# Recognizing a mixed acidic and nonpolar surface on a DUF3240 protein

A surface that sets carboxylates beside hydrocarbon side chains poses a chemical problem: its partner must displace water from the nonpolar groups while compensating any charges it covers. The target here, a DUF3240 domain-containing protein from Alteromonadales, presented such a site, built from helices and their adjoining loops.

Target sequence: MFSSSLVFTFIVPKKHKDDVIDQLMLSDIASGFNIFPIMGYSKKHSAFSLEEQVRGYKDMLKFEVVIEQCELEKLKEELKLLFTTIKIRYWTTTITETGHL

The binder was a 94-residue minibinder that met the site with its first and second helices.

Starting binder sequence: GVNLSEEEKRQARFILWQILKKMPELRKKHKAFIQKRSEISEKYYAIEGLSDEEREAKVRAKLLERYPEHVKKIAKLLKKAIDKVLELRAKGLQ

Modelled complex:
């Protein structure tokens, strides 16, 4: 029997942290999520501040949300409305099995 | 007035979320409000020379102008959440 669950993963600039957390906490989708601070390296520096251009990376946050496949499009639409001027990289990963011990 | 630690601010925010989960129509309006807050914030991020504090103040003022009743209602609930955190602080000494 195949799991219908997947991990929805997306990357946002650190400044959007609170808005994304608020949206996810108020959403009817997913009971929780994980946040990982990351260093976002890019060969294009057009959106980097002077400090970021010197060090070569941008402070970003990776969010991971376990959801059901049927919830994916609704979650994407809820999150898309938070971002009007930037594109948000995302991907999904299938889950063979999920649960609690 | 009262200074809250970063942990206490997170506690107040969590309590606010729990209150909103019990109020479905207000929660729906608040989700839409957060989307507008993000839209307005992005416009001010493009303006050079503003400190974070100045930008937050301008965003807050614009939101109060455009959504006065919603801002006031959320502020009232946030005050209740902060009051609860301060009650727990007083009891946390024992």
């Amino acid at each position: 029997m195949f799991s219908s669950s997947l991990v929805f993963t997306f990357i946002v600039p650190k400044k959007h942290k609170d808005d994304v957390i608020d949206q996810l906490m108020l959403s009817d989708i997913a009971s929780g999520f994980n946040i990982f601070p990351i260093m976002g390296y890019s060969k294009k520096h057009s959106a980097f501040s002077l400090e970021e251009q010197v060090r070569g990376y941008k402070d970003m946050l990776k969010f991971e949300v376990v959801i059901e496949q049927c919830e994916l499009e609704k979650l994407k639409e809820e999150l898309k409305l938070l971002f009007t001027t930037i594109k948000i990289r995302y991907w999904t990963t299938t889950i063979t099995e999920t649960g609690h011990l | 007035g009262v200074n809250l630690s970063e942990e206490e601010k997170r506690q107040a925010r969590f309590i606010l979320w729990q209150i909103l989960k019990k109020m479905p129509e207000l929660r729906k309006k608040h989700k839409a409000f957060i989307q507008k807050r993000s839209e307005i914030s992005e416009k001010y991020y493009a303006i050079e020379g503003l400190s974070d504090e100045e930008r937050e103040a301008k965003v807050r003022a614009k939101l109060l102008e455009r959504y006065p009743e919603h801002v006031k209602k959320i502020a009232k609930l946030l005050k209740k959440a902060i009051d609860k955190v301060l009650e727990l602080r007083a009891k946390g000494l024992q």

All structures, and all gains, losses or ties in binding, came from computation rather than measurement. Each mutant was made from and compared with the template, meaning the best design up to that point.

## The second helix and the target's aspartates

The binder substitution R37K left predicted binding about the same. On the second helix, R37 had formed salt bridges with target D19 and D22. Lysine reached only D19, while binder Y45 gained a hydrogen bond to the backbone of target K15. A different cation appeared adequate, but the template kept its arginine.

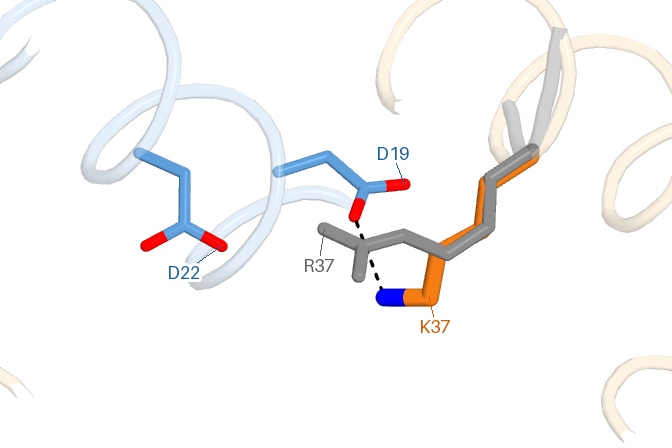
Binder substitution R37K beside target D19 and D22, with the old side chain in gray, the new one in orange and target residues in blue. These views use one predicted model apiece and draw its polar contacts as dashes; the text counts only contacts that most of the models share.

Q35K+Y45W was predicted to bind more weakly. In the template, binder Q35 rested against target L81, and Y45, farther along the same helix, lay against target K15. The mutant could not be placed reliably on the target, so its contacts offered no explanation, and neither substitution could be blamed alone.

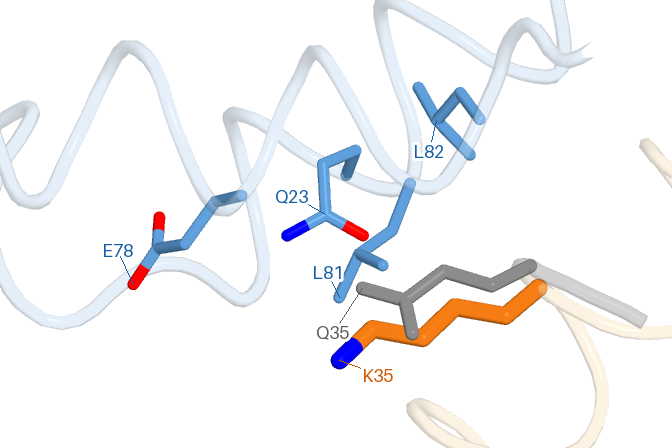
Binder substitution Q35K with target Q23, E78, L81 and L82.

For K21T+R37Y, the prediction was much weaker binding. Binder K21, on the first helix, had only grazed target M25, whereas R37 had paired with the aspartates. No dependable model of the complex emerged, but losing the positive charge at position 37 seemed the likelier cause.

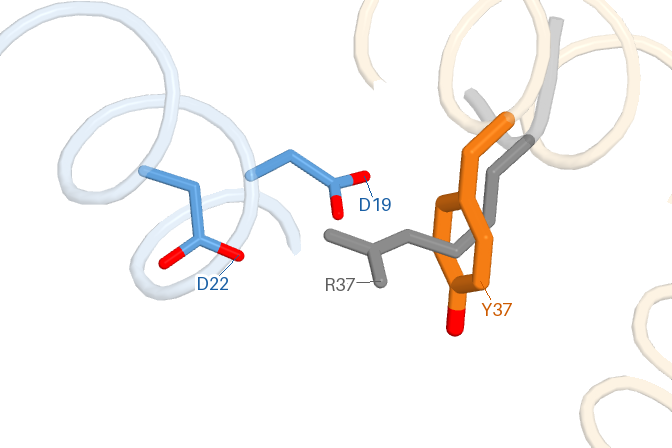
Binder substitution R37Y with target D19 and D22.

R37L by itself was also predicted to bind far more weakly. Its placement was again uncertain, although leucine plainly could not form salt bridges with target D19 and D22. Since lysine had been tolerated, the results together suggested that this acidic patch needed a cation opposite it.

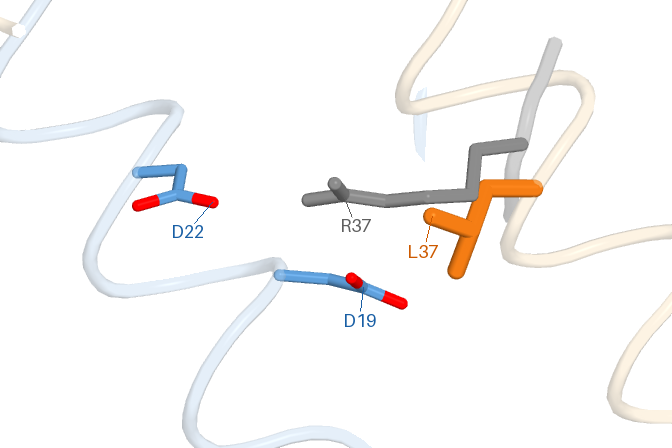
Binder substitution R37L with target D19 and D22.

## Along the target helix from D18 to L26

K31L+I34V was predicted to bind more tightly and became the template. Binder K31 had lain against target L26 and formed a salt bridge with E78; leucine gave up that bridge and packed against Q23 as well as L26. A helical turn away, valine kept isoleucine's contact with target D22 but not D19. Binder Q35 also gained a hydrogen bond to target Q23. Nonpolar packing at position 31 may have been worth more than an exposed ion pair, though the two substitutions were not separated.

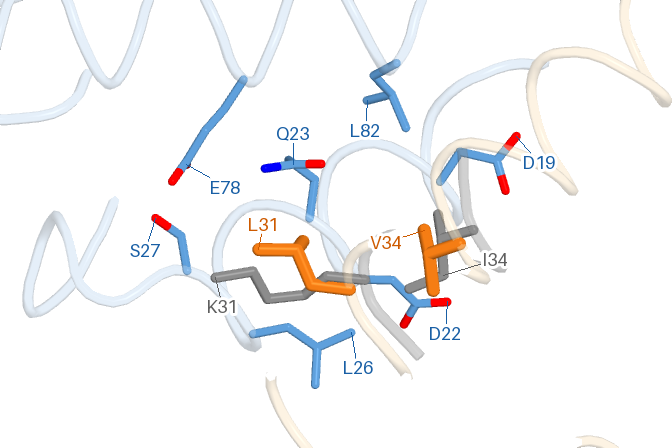
Binder substitutions K31L+I34V among target D19, D22, Q23, L26 and E78.

With L31F, predicted affinity hardly moved, and leucine stayed. Phenylalanine retained the contacts with target Q23 and L26 and extended to S27 and E78, while its backbone hydrogen-bonded to Q23. Binder Q35, however, lost its bond to Q23, and binder E39 parted from target T84. The site seemed to accommodate a larger hydrophobic group without net benefit.

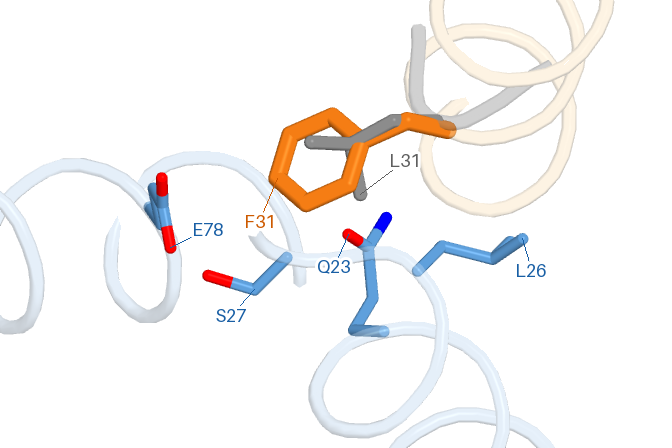
Binder substitution L31F with target Q23, L26, S27 and E78.

V34G weakened predicted binding. Valine had sat against target D22, whereas glycine scarcely reached D19 and L82. Nearby, binder H30 and Q35 lost interactions with target L26 and Q23, respectively, despite some gains elsewhere. Removing the side chain probably left a packing gap, and glycine's flexibility may also have loosened the helix.

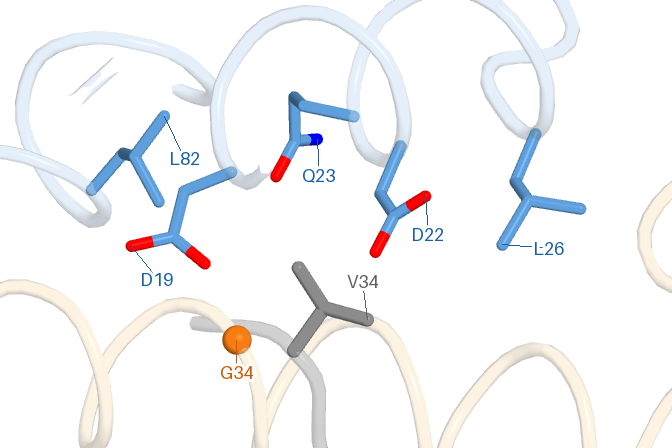
Binder substitution V34G with target D19, D22, Q23, L26 and L82.

On the first helix, R13H was predicted to bind about as tightly as the template and was not retained. Arginine had formed salt bridges with target D18 and D22 and a hydrogen bond to the D18 backbone; histidine made no persistent contact. Unlike the ion pairs of R37, these evidently contributed little, perhaps because water competed well for them.

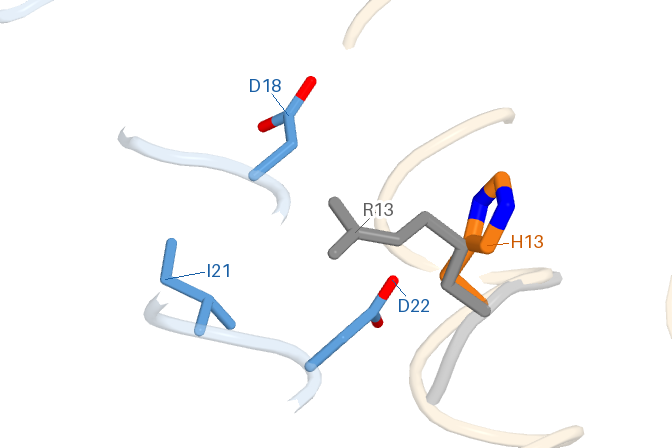
Binder substitution R13H with target D18, I21 and D22.

The V34N mutant was expected to bind more weakly. In place of valine's packing against target D22, asparagine only brushed D19, D22 and L82, and binder H30 and Q35 suffered the same losses as with glycine. Asparagine is close to valine in size, so position 34 appeared to need nonpolar character as well as bulk.

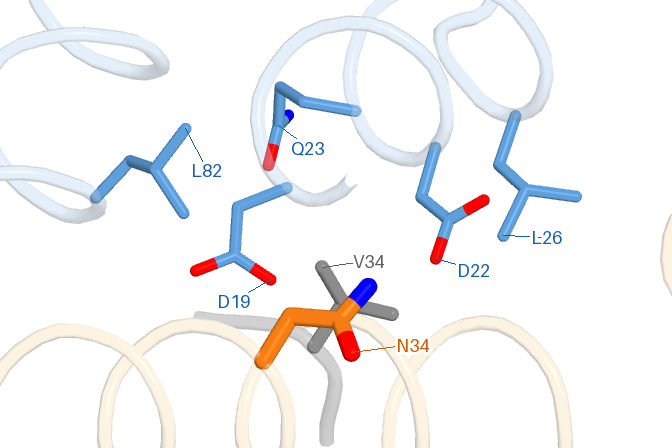
Binder substitution V34N with target D19, D22, Q23, L26 and L82.

Weaker binding was likewise predicted for L31S+Q35H. Serine still touched target L26 but replaced leucine's packing against Q23 with a hydrogen bond. Histidine preserved glutamine's interactions with target Q23, L81 and L82 and added a bond to the E78 backbone. Farther away, binder E42 lost its bonds to the backbone of target T84 and T85. Either that loss or the reduced nonpolar surface could have been responsible, and neither substitution was tested alone.

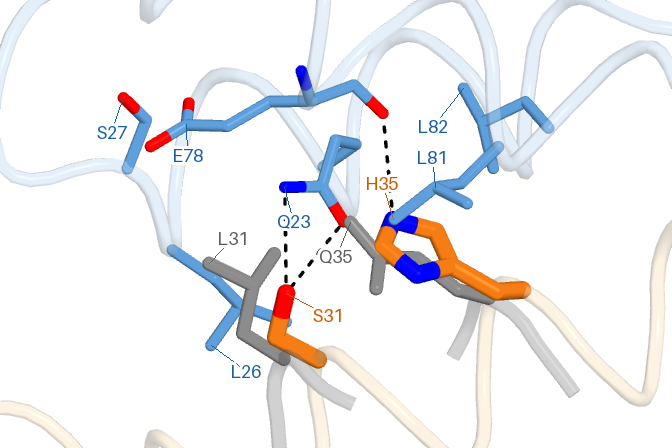
Binder substitutions L31S+Q35H with target Q23, L26, E78, L81 and L82.

## The target loops around T84 and H16

E39H was predicted to bind much more tightly, and it joined K31L+I34V in the template. The glutamate, on the second helix, had merely touched target T84. Histidine lay against F83 and T84 and hydrogen-bonded to the backbone of L81, while binder E42 gained a bond to the backbone of target I86. The imidazole ring probably suited this end of a target helix because it could donate a hydrogen bond to a carbonyl, which a carboxylate cannot, and offer a flat face for packing.

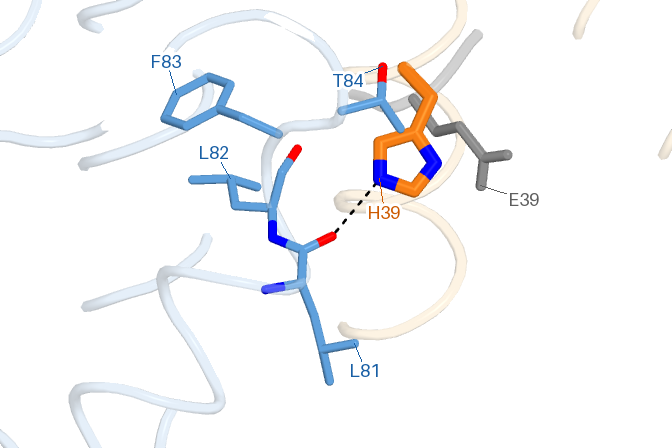
Binder substitution E39H with target L81, L82, F83 and T84.

Predicted binding fell sharply with R37K+E42K. Binder E42 had hydrogen-bonded to the backbone of target T84, T85 and I86 and to the T84 side chain. K42 touched T85 and I86 and bonded to T85, but the backbone network vanished. K37 again paired with target D19 alone. Because R37K had been neutral in an earlier template, E42K was the probable cause: an ammonium group cannot accept hydrogen bonds from backbone amides.

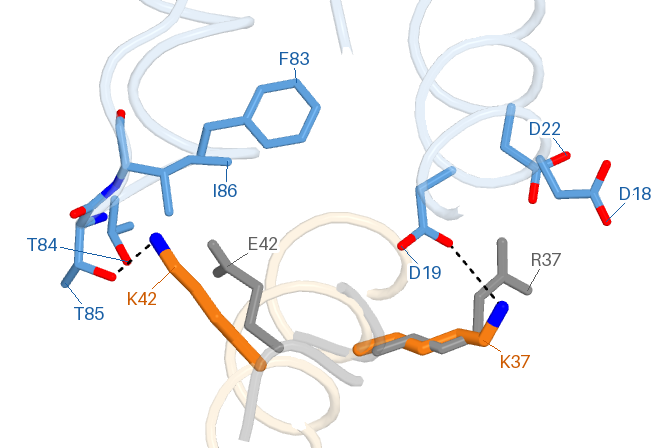
Binder substitutions R37K+E42K with target D19, D22, T84, T85 and I86.

S41R gave tighter predicted binding and was carried into the template. Serine had hardly reached target D19. Arginine formed a salt bridge with it and lay along target K15 and H16, while binder S38 gained a hydrogen bond to H16. The longer side chain appeared to span a gap and bring more positive charge to the acidic patch.

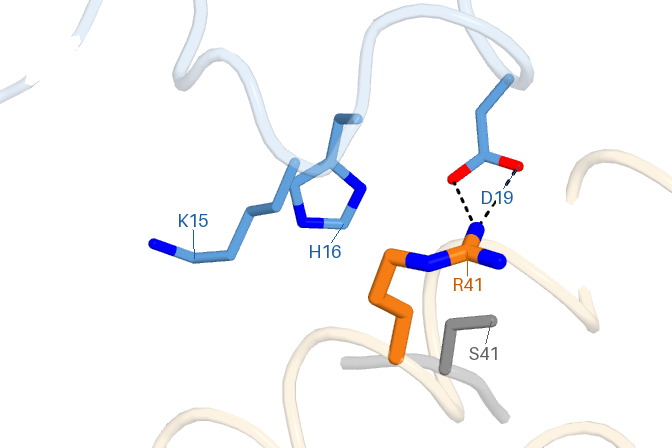
Binder substitution S41R with target K15, H16 and D19.

## The surroundings of target D18 and L26

R13K made no appreciable difference to predicted binding, so arginine remained. Lysine kept the salt bridge with target D22 but lost arginine's packing and ion pairing with D18. As with histidine earlier, the contact with D18 seemed dispensable.

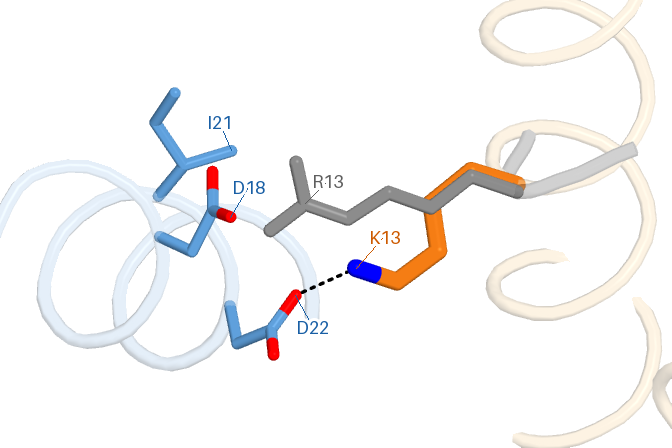
Binder substitution R13K with target D18, I21 and D22.

L31H was predicted to bind far more weakly. Like leucine, histidine contacted target Q23 and L26, and it added a hydrogen bond to Q23. Binder Q35, however, lost its hold on target Q23 and L81, and binder L20 separated from target L26. Since phenylalanine had been tolerated, polarity was a likelier cause than ring size, although the contacts did not fully explain so large a drop.

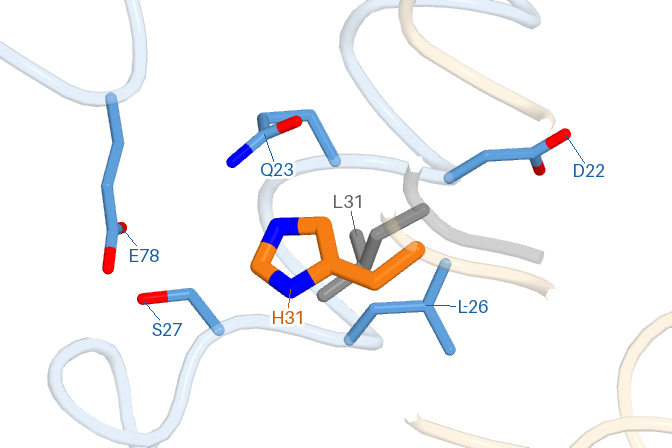
Binder substitution L31H with target D22, Q23, L26, S27 and E78.

R13N+L20W roughly matched the template in predicted affinity and was not adopted. Asparagine made no lasting contact where arginine had engaged target D18 and D22. Tryptophan took over leucine's contact with target L26, which binder W17 ceased to touch and binder H30 regained. The first helix seemed to absorb both substitutions, though opposing effects could have cancelled.

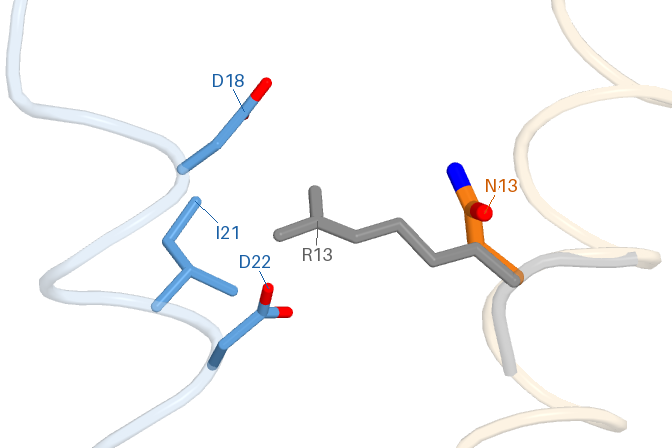
Binder substitution R13N with target D18, I21 and D22.

## The interface as a whole

The best design carried K31L+I34V+E39H+S41R. It was predicted to bind much more tightly than the starting binder, and its interface was modelled with confidence.

Its sequence: GVNLSEEEKRQARFILWQILKKMPELRKKHLAFVQKRSHIREKYYAIEGLSDEEREAKVRAKLLERYPEHVKKIAKLLKKAIDKVLELRAKGLQ

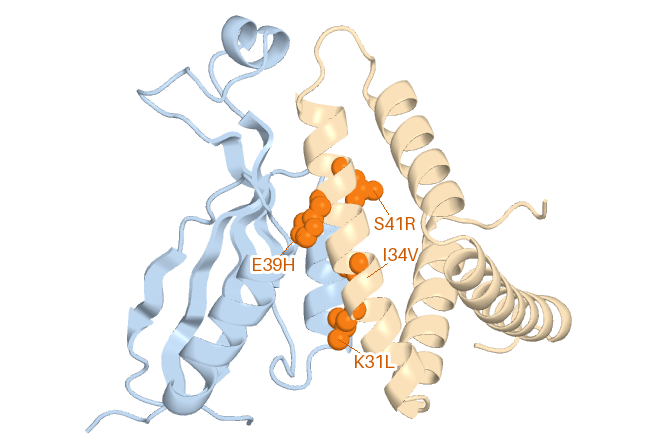
The whole final complex, with the target in pale blue, the binder in pale orange and the side chains that differ from the start as orange spheres.

The predictions favored a binder whose second helix matched each part of the site in turn. They called for a hydrophobic side chain, leucine or phenylalanine, at position 31 against target Q23 and L26, and a compact nonpolar one such as valine at 34. Opposite target D19 and D22 they favored a cation at 37, supported by arginine at 41. Along the target backbone from L81 to I86, they preferred histidine at 39 and the hydrogen-bond acceptor glutamate at 42. On the first helix, position 13 was permissive, while F14 and W17 covered the nonpolar patch around target M25 but were never varied.

The choices to avoid, by the same predictions, were an uncharged residue at 37, a polar one at 31 or 34, glycine at 34 and, most probably, a reversal of charge at 42.